# Mutations in a helical minibinder against a Pirellulaceae PBP domain-containing protein

The target was a PBP domain-containing protein from Pirellulaceae, possibly a single domain of a larger chain. Its site was a broad surface of helices, strands and loops, with hydrophobic patches among charged residues.

Target sequence: MSPFARFGFLFPLFTSLILSGMSLAESPPAAATDAEASVEEIRAVLEAIDPYLPKNEVAAEVDAFGSTSMDTLAHGWAIGFKKFHPECKVVISAEGSETVFDRLAKNPTSVGMLSRPVTEEDLNKLRERGLKKPVAVMIAREALGIFVNEANPIDSVTYDQMNQLFCAANDPDQTITWDSVGVAAGYAKHPVAVIARGPESGTAEFIRDYLFRGRTMRPAAATFASNAKLIAAIENNPYAITISGLKCGSHGAKALHLRHETTEIPSTDHAILLGRYPLVRPFSLVLDVGQTDAKSIASREFVRYALSQAGQMQAILAGFFPFDPPTLRGEMLKVDFKGPNAAPAPTPN

Starting binder sequence: MSKYEEYIKVLEDVLDSFIENFDFQLYFFKDGGDDGKNPFLSAYARQFFMDFEFVLEEILEDVKDDEELLELAEKLEKRYEKVRDRFMKRL

Co-folded model of the target and the binder:
Amino acid sequence: MSPFARFGFLFPLFTSLILSGMSLAESPPAAATDAEASVEEIRAVLEAIDPYLPKNEVAAEVDAFGSTSMDTLAHGWAIGFKKFHPECKVVISAEGSETVFDRLAKNPTSVGMLSRPVTEEDLNKLRERGLKKPVAVMIAREALGIFVNEANPIDSVTYDQMNQLFCAANDPDQTITWDSVGVAAGYAKHPVAVIARGPESGTAEFIRDYLFRGRTMRPAAATFASNAKLIAAIENNPYAITISGLKCGSHGAKALHLRHETTEIPSTDHAILLGRYPLVRPFSLVLDVGQTDAKSIASREFVRYALSQAGQMQAILAGFFPFDPPTLRGEMLKVDFKGPNAAPAPTPN
Amino acid sequence: MSKYEEYIKVLEDVLDSFIENFDFQLYFFKDGGDDGKNPFLSAYARQFFMDFEFVLEEILEDVKDDEELLELAEKLEKRYEKVRDRFMKRL
């Protein structure tokens, strides 16, 4: 049964990555339609990713924990990984990115799931707490979209306009209206209604701490417990705006294109696959590649699976994007370098 | 081709991909009013450099006694440092 057969929504949408010179020597002909070219582009990217070839038979438990944004993805990996390692139990605990470093320090054979950039300070804290060789493996990326109601005539936004819409400059009580970003025609005097996920959301944390770091965000007019409820609220309020995962879009809520001066960066899967769409957050798996026990070997195999063609298909099915094949091969090297030789699998009796 | 020659080629390809695509993201954030510096891009680029250096340092250590492979790895290191220094001025 092909993973492509189950994921029909995402396959029809991507094209032109092949035409941009992603191939080392050859450019394919122009795509027949955008949807057909998108499917061909995704297929070509997946076909260029190395298949999962287990290096070890593993039966020890894999514990993966962290970001709630990676919950669905991690469960997809667990199901697929078990087909190769039926004796291996994978336990997923999606309690938030903030739990990763303390839990890794207490369980250095486990896998942390982060949906934000990893810093040298993060890894230094793990080394200080006794991890031997902690690494971050960039595994997938989520594209973020700026959504407005379909009736709103705005089609694109600059980063400066995003700051005007989402961040308070001087007076948090000052009303900002749609004419502040050039929207006229029945919108001009209407207040911008910023809506968001609750503060416990990993997406809300990323937006606050990375996208608008150093700025004071406008208080949300309303918050929502899920991305689906958030997008539905956009559909029901002509003056609302939010930031959410780009793949969460629906009828009645349109994603804005991004713009610098007059140059448009389309909010399309093609621009994301090219690596040119700027509103992406990396997902990383964090582990200690210096550990040599059976659980650490199982954790490395789990990460190898996640980087493989099969693991990257799970990322696409969860609504995320693979990195380009060269980047994925570079990430694989982090788990392929030897530390001490892996301990042999335990023999029965 | 030795496995280290393959690893060096993988890192060359990774670096090429980073160079080709990162400038487009800089355009979007360029007028953010933050002296052209964006904390998000800084964090992403710093993770990329940290990750690249991890692999490169492992290669250099593993090939330190092989004169031909060490020369190839050091050539990659010099190229990488020029790229890193160029982008770090923007961060």

The 91-residue binder engaged this site through its first two helices and the loop between them. All structures and binding effects described here were computed, not measured. Each variant was made from, and compared with, the current lead, initially the starting design.

## Glu20Asp/Gln25Ala/Phe40Tyr

Glu20Asp/Gln25Ala/Phe40Tyr left predicted binding about the same and was not kept. Binder Tyr40 gained hydrogen bonds to the target backbone at Pro278 and Val280, while Ala25 lost the glutamine's bond to target Gly275. Gain and loss may have cancelled.

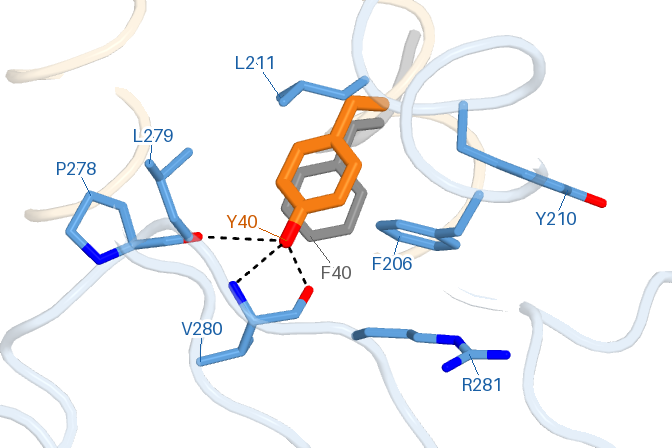
Phe40Tyr is shown with the old side chain in gray, the new one in orange, and target residues including Phe206, Pro278 and Val280 in blue. Dashes in these pictures mark polar contacts in a single prediction; the text follows the consensus of the predictions, so the two can differ.

## Lys3Trp/Val10Tyr/Glu20Tyr

Predicted binding was far weaker with Lys3Trp/Val10Tyr/Glu20Tyr, which was discarded. Binder Val10 had rested against target Arg329 and Leu333, whereas the tyrosine hydrogen-bonded to target Asp324 and Thr327. The binder shifted, perhaps to accommodate the larger rings, and its Ser17 lost a hydrogen bond to target Asp324.

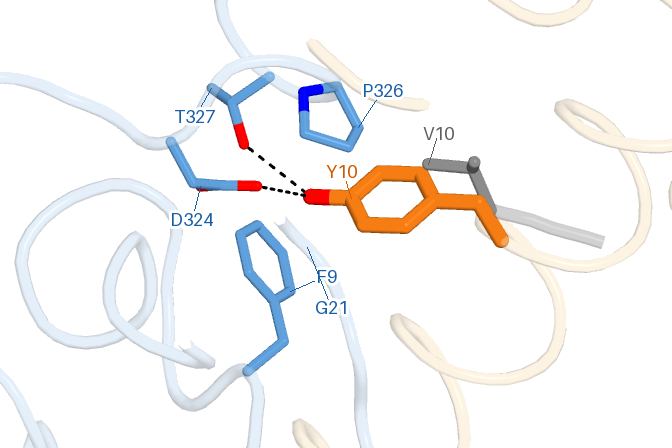
Val10Tyr is shown near target Asp324, Pro326 and Thr327, with the old binder overlaid on the new pose.

## Lys3Arg/Met50Thr

Lys3Arg/Met50Thr was predicted to impair binding and was dropped. Binder Met50 had lain across target Val118, Thr119, Glu120 and Leu123, a patch the short, branched threonine scarcely reached. That loss probably outweighed new contacts near the target's C-terminus.

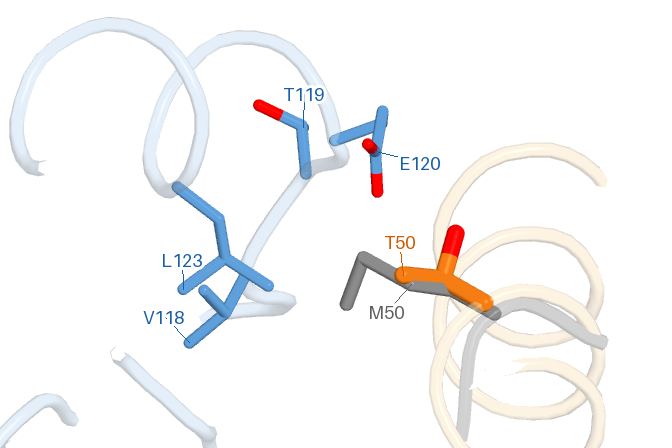
Met50Thr is shown beside target Val118, Thr119, Glu120 and Leu123.

## Ala43Ile/Gln47Ile

Ala43Ile/Gln47Ile was expected to make little difference to binding, and the current lead stood. Binder Ile47 gave up hydrogen bonds to target Val118 and Ser284 but still touched Pro117 and Val118, while binder Ile43 reached target Arg213. Nonpolar contact may have compensated for the lost bonds.

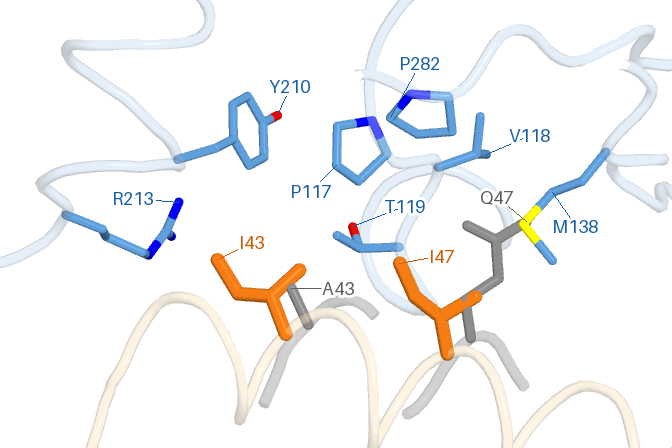
Gln47Ile and Ala43Ile appear with target Pro117, Val118, Tyr210 and Arg213.

## Phe29Tyr/Asp34Asn

With Phe29Tyr/Asp34Asn, predicted binding was essentially unchanged, and neither mutation was retained. Binder Tyr29 exchanged contact with target Leu211 for a hydrogen bond to the Pro278 backbone, apparently an even trade. Binder Asn34 made no persistent contact.

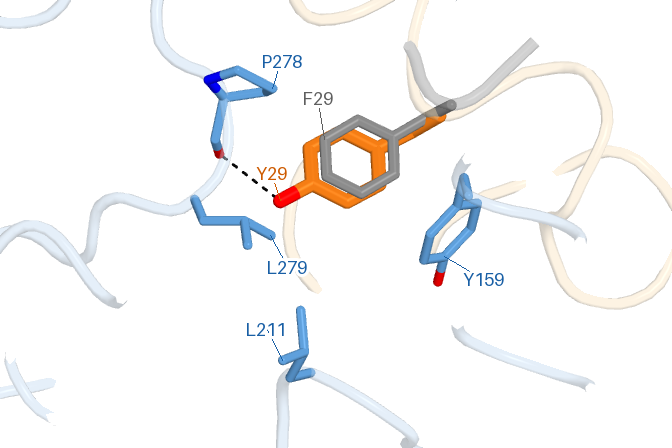
Phe29Tyr is shown among target Tyr159, Leu211 and Pro278.

## Val10Thr/Asp31Asn/Met50His

Val10Thr/Asp31Asn/Met50His was expected to hurt binding and was set aside. Binder His50 hydrogen-bonded to the target Val118 backbone but lost methionine's packing against Glu120 and Leu123. Binder Thr10 preserved valine's contacts, while Asn31 left target His260, so reduced packing at binder positions 50 and 31 was a plausible cause.

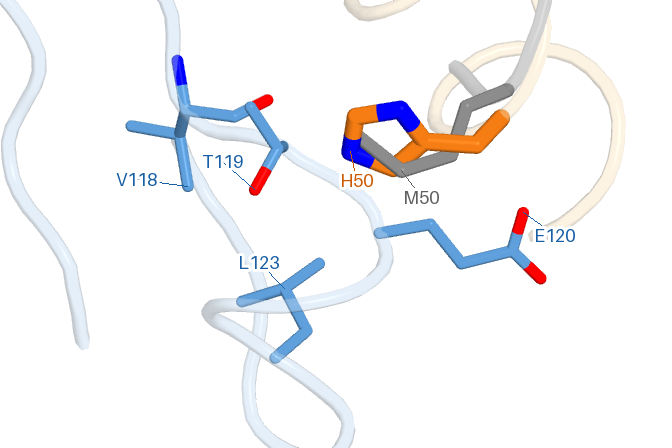
Met50His appears with target Val118, Thr119, Glu120 and Leu123.

## Phe24Tyr/Phe40Leu/Arg46Ser

Phe24Tyr/Phe40Leu/Arg46Ser was predicted to improve binding and became the current lead. Binder Leu40 stayed against target Phe206 and Tyr210, exchanged Val280 for Leu211, and formed a main-chain hydrogen bond with Tyr210. Binder Tyr24 still lay against target Arg276, and binder position 46 remained off the interface. Leucine may have fitted the hydrophobic patch better, although its effect was not isolated.

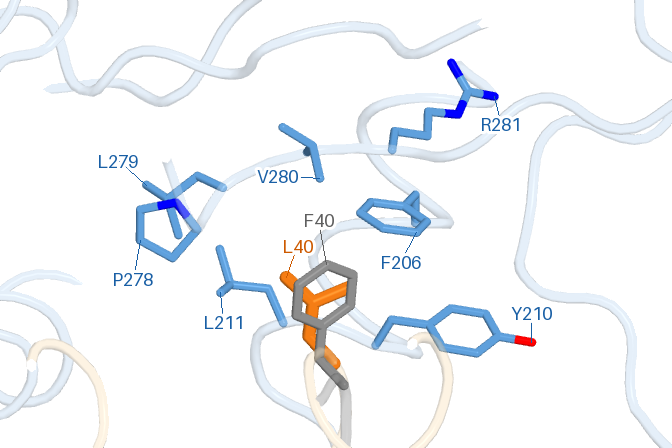
Phe40Leu is shown among target Phe206, Tyr210, Leu211 and Val280.

## Tyr4Trp/Phe29Arg/Met50Asn

Tyr4Trp/Phe29Arg/Met50Asn gave much weaker predicted binding and was rejected. Binder Trp4 lost contact with target Phe337, and binder Arg29 with target Tyr159 and Pro278. Binder Asn50 engaged only Glu120 of methionine's target patch. Replacing hydrophobic side chains with charged or polar ones probably contributed.

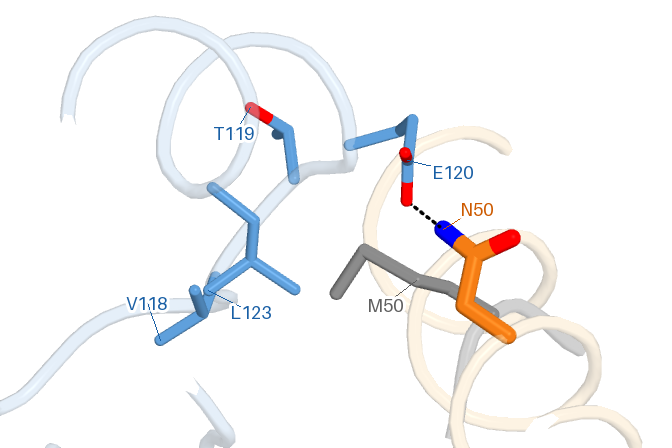
Met50Asn is shown beside target Val118, Glu120 and Leu123.

## Leu40Lys/Ala43Asp

Predicted binding was weaker for Leu40Lys/Ala43Asp, so the current lead remained. Binder Asp43 formed a salt bridge with target Arg213, but Lys40 lost leucine's hold on target Phe206, Tyr210 and Leu211. This hydrophobic patch seemed ill suited to a charge.

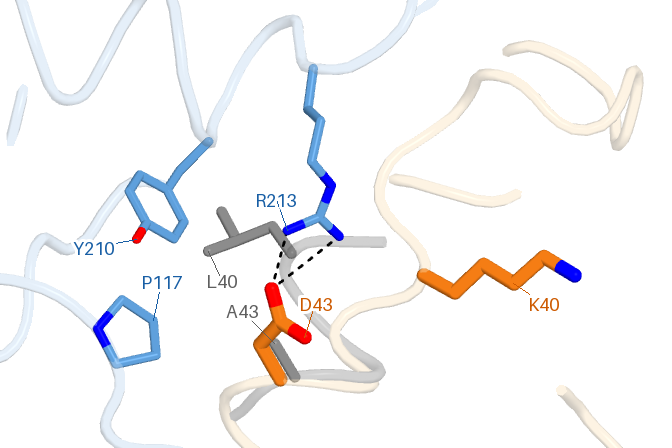
Leu40Lys/Ala43Asp appears near target Pro117, Tyr210 and Arg213, with the old binder superimposed on the new pose.

## Leu40Arg/Gln47Asn/Glu58Val

Leu40Arg/Gln47Asn/Glu58Val was expected to hurt binding greatly and was not kept. On the binder, Arg40 only grazed target Tyr210, the shorter Asn47 lost hydrogen bonds to target Val118 and Ser284, and Val58 could not form a salt bridge with target Lys133. These losses along the second helix may have added up.

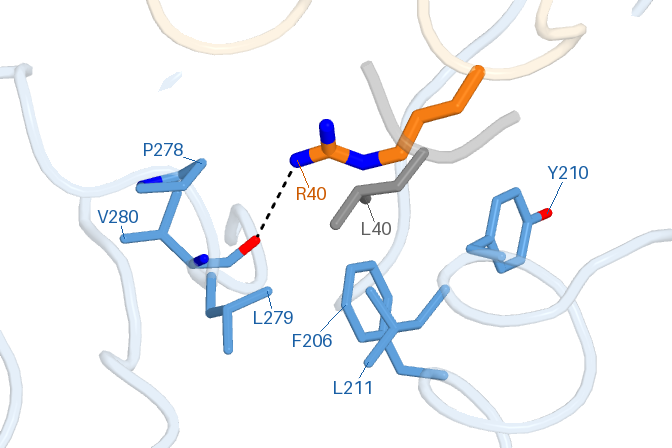
Leu40Arg is shown with target Phe206, Tyr210 and Leu211.

## Ser17Glu/Tyr44His/Glu58Tyr

Ser17Glu/Tyr44His/Glu58Tyr was predicted to impair binding severely and was discarded. Binder Glu17 put a negative charge beside target Asp324, probably turning a hydrogen bond into repulsion. Binder His44 bonded to the target Val280 backbone but lost packing against Pro282 and Phe323, and binder Tyr58 forfeited the salt bridge to target Lys133.

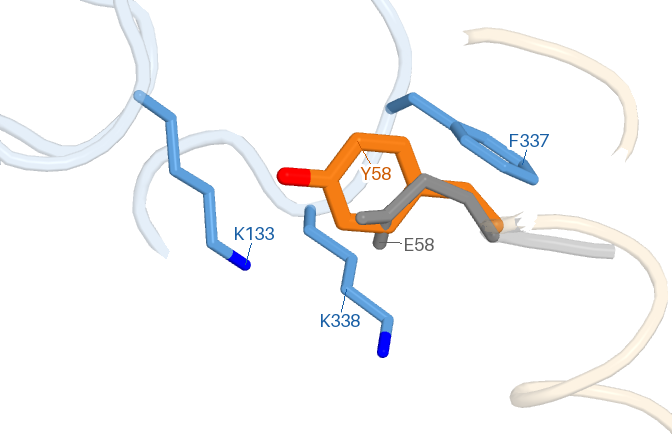
Glu58Tyr appears beside target Lys133, Phe337 and Lys338.

## Phe28Met/Gln47Lys/Asp51Leu

Predicted binding was far weaker with Phe28Met/Gln47Lys/Asp51Leu, which was dropped. Binder Phe28 had nestled among target Thr158, Tyr159, Met162, Leu258 and Pro278; methionine instead met Arg259 and Ile265, and the binder moved. Binder Lys47 lost glutamine's hydrogen bonds, and Leu51 the salt bridge to target Lys334. The vacated pocket was thus one of several possible causes.

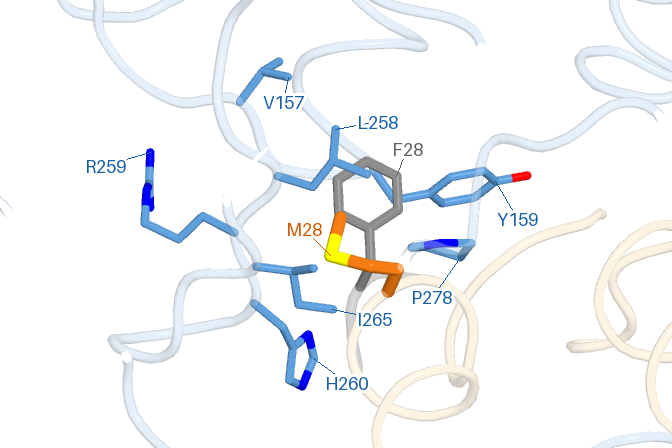
Phe28Met is shown among target Tyr159, Leu258, Arg259 and Ile265.

## Tyr7Gly/Met50Tyr

Tyr7Gly/Met50Tyr was expected to hurt binding and was not carried forward. Binder Gly7 removed a ring from target Leu333 and Phe337 and may have destabilized its own helix. Binder Tyr50 hydrogen-bonded to target Arg127 but no longer covered Val118 and Thr119.

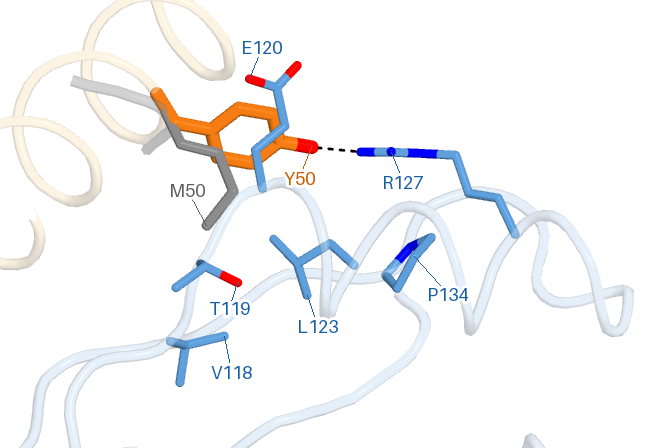
Met50Tyr appears with target Glu120, Leu123 and Arg127.

## Asn21Arg/Asp23Ser

Predicted binding was stronger with Asn21Arg/Asp23Ser, which became the current lead. Binder Asn21 had hydrogen-bonded to target Leu274 and Arg276; the longer arginine instead lay against Phe323 and formed a salt bridge with Asp324. The binder shifted, and its Glu20 paired with target Arg276. Complementary charges offered a likely explanation, although an indirect effect of binder Ser23, which had no stable contact, could not be excluded.

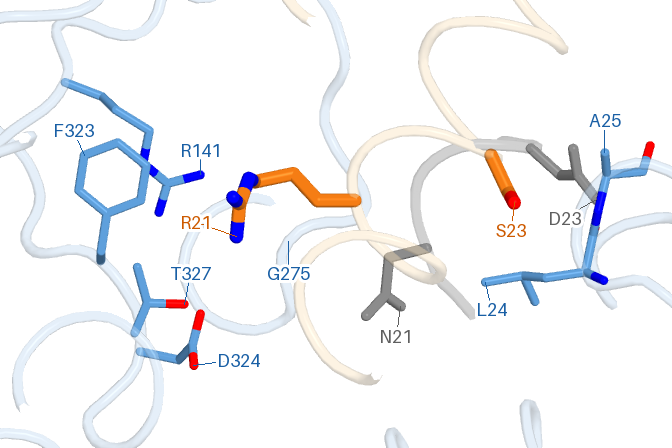
Asn21Arg/Asp23Ser is shown with target Gly275, Phe323 and Asp324.

## Ala43Pro/Phe54Tyr

Ala43Pro/Phe54Tyr was predicted to impair binding and was rejected. Binder Pro43 and Tyr54 kept their respective contacts with target Pro117 and Val135, and target Tyr210 now touched binder Pro43 instead of Leu40. The contacts explained little, though proline may have strained the helix.

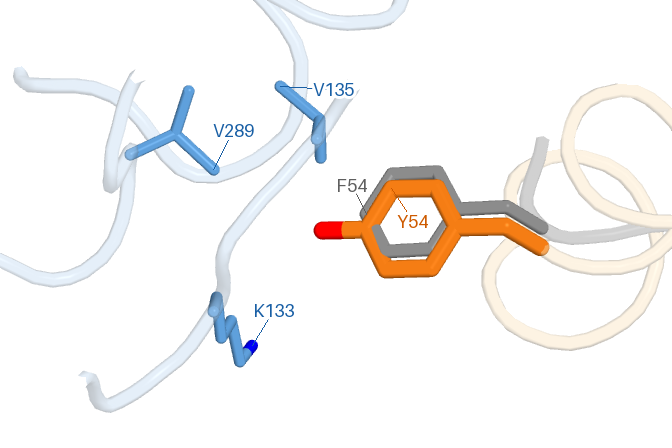
Phe54Tyr is shown beside target Lys133, Val135 and Val289.

## Pro39Tyr/Arg86Tyr

Pro39Tyr/Arg86Tyr was expected neither to help nor to hurt binding appreciably, and was not adopted. Binder Tyr39 added contact with target Tyr210, and binder Tyr86, on the third helix, reached target Ile18 and Leu24. These extra contacts brought no evident benefit.

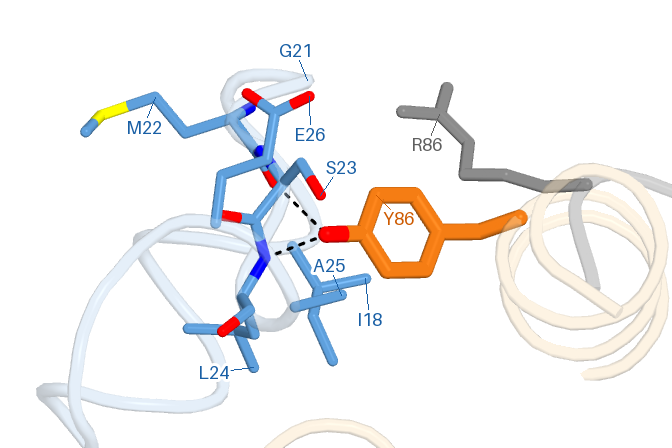
Arg86Tyr appears near target Ile18 and Leu24.

## Phe29Tyr/Asn38Lys/Phe48Leu

With Phe29Tyr/Asn38Lys/Phe48Leu, predicted binding was weaker, and the current lead stood. Binder Tyr29 traded packing against target Leu211 and Leu279 for a bond to the Pro278 backbone. Binder Lys38 lost a hydrogen bond to target Tyr159, while Leu48 settled against target Met138. Because Phe29Tyr had been tolerated in an earlier background, the lost bond was a plausible contributor.

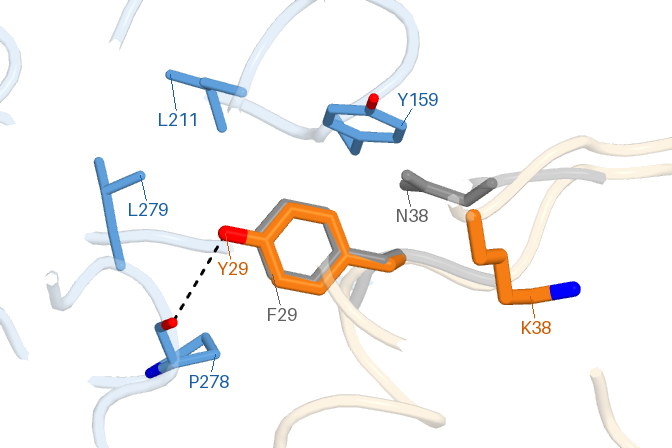
Phe29Tyr/Asn38Lys is shown with target Tyr159, Leu211, Pro278 and Leu279.

## Phe24Tyr/Phe40Leu/Arg46Ser with Asn21Arg/Asp23Ser

The best design overall combined these two sets of mutations and was predicted to bind more strongly than the starting design.

Final binder sequence: MSKYEEYIKVLEDVLDSFIERFSYQLYFFKDGGDDGKNPLLSAYASQFFMDFEFVLEEILEDVKDDEELLELAEKLEKRYEKVRDRFMKRL

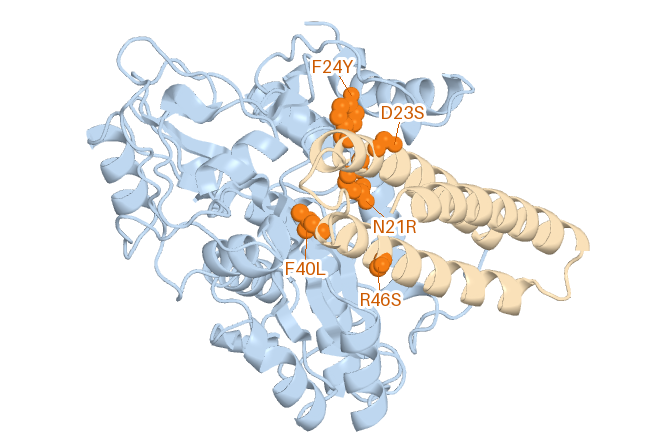
The whole final complex shows the target in pale blue, the binder in pale orange, and side chains differing from the start as orange spheres.

Because mutations came in groups, preferences at single positions remained inferences. The predictions favored hydrophobic binder side chains on several patches: aromatics at 28 and 29 near target Tyr159 and Pro278, leucine at 40 against target Phe206, Tyr210 and Leu211, and flexible methionine at 50 spanning target Val118 to Leu123. Binder tyrosines at 4 and 7 covered target Phe337, and another at 44 met target Pro282.

Around these patches, the predictions favored matched polar groups: binder Ser17 and Arg21 facing target Asp324, and acidic binder residues at 20, 51 and 58 facing target Arg276, Lys334 and Lys133, respectively. Binder Asn38 and Gln47 supplied hydrogen bonds, although Ile47 was tolerated alongside Ile43. The binder changes to avoid, judging by variants with weaker predicted binding, were positive charge at 29, 38 or 40, negative charge at 17, replacement of Phe28 or Met50, and glycine at 7 or proline at 43 within the helices.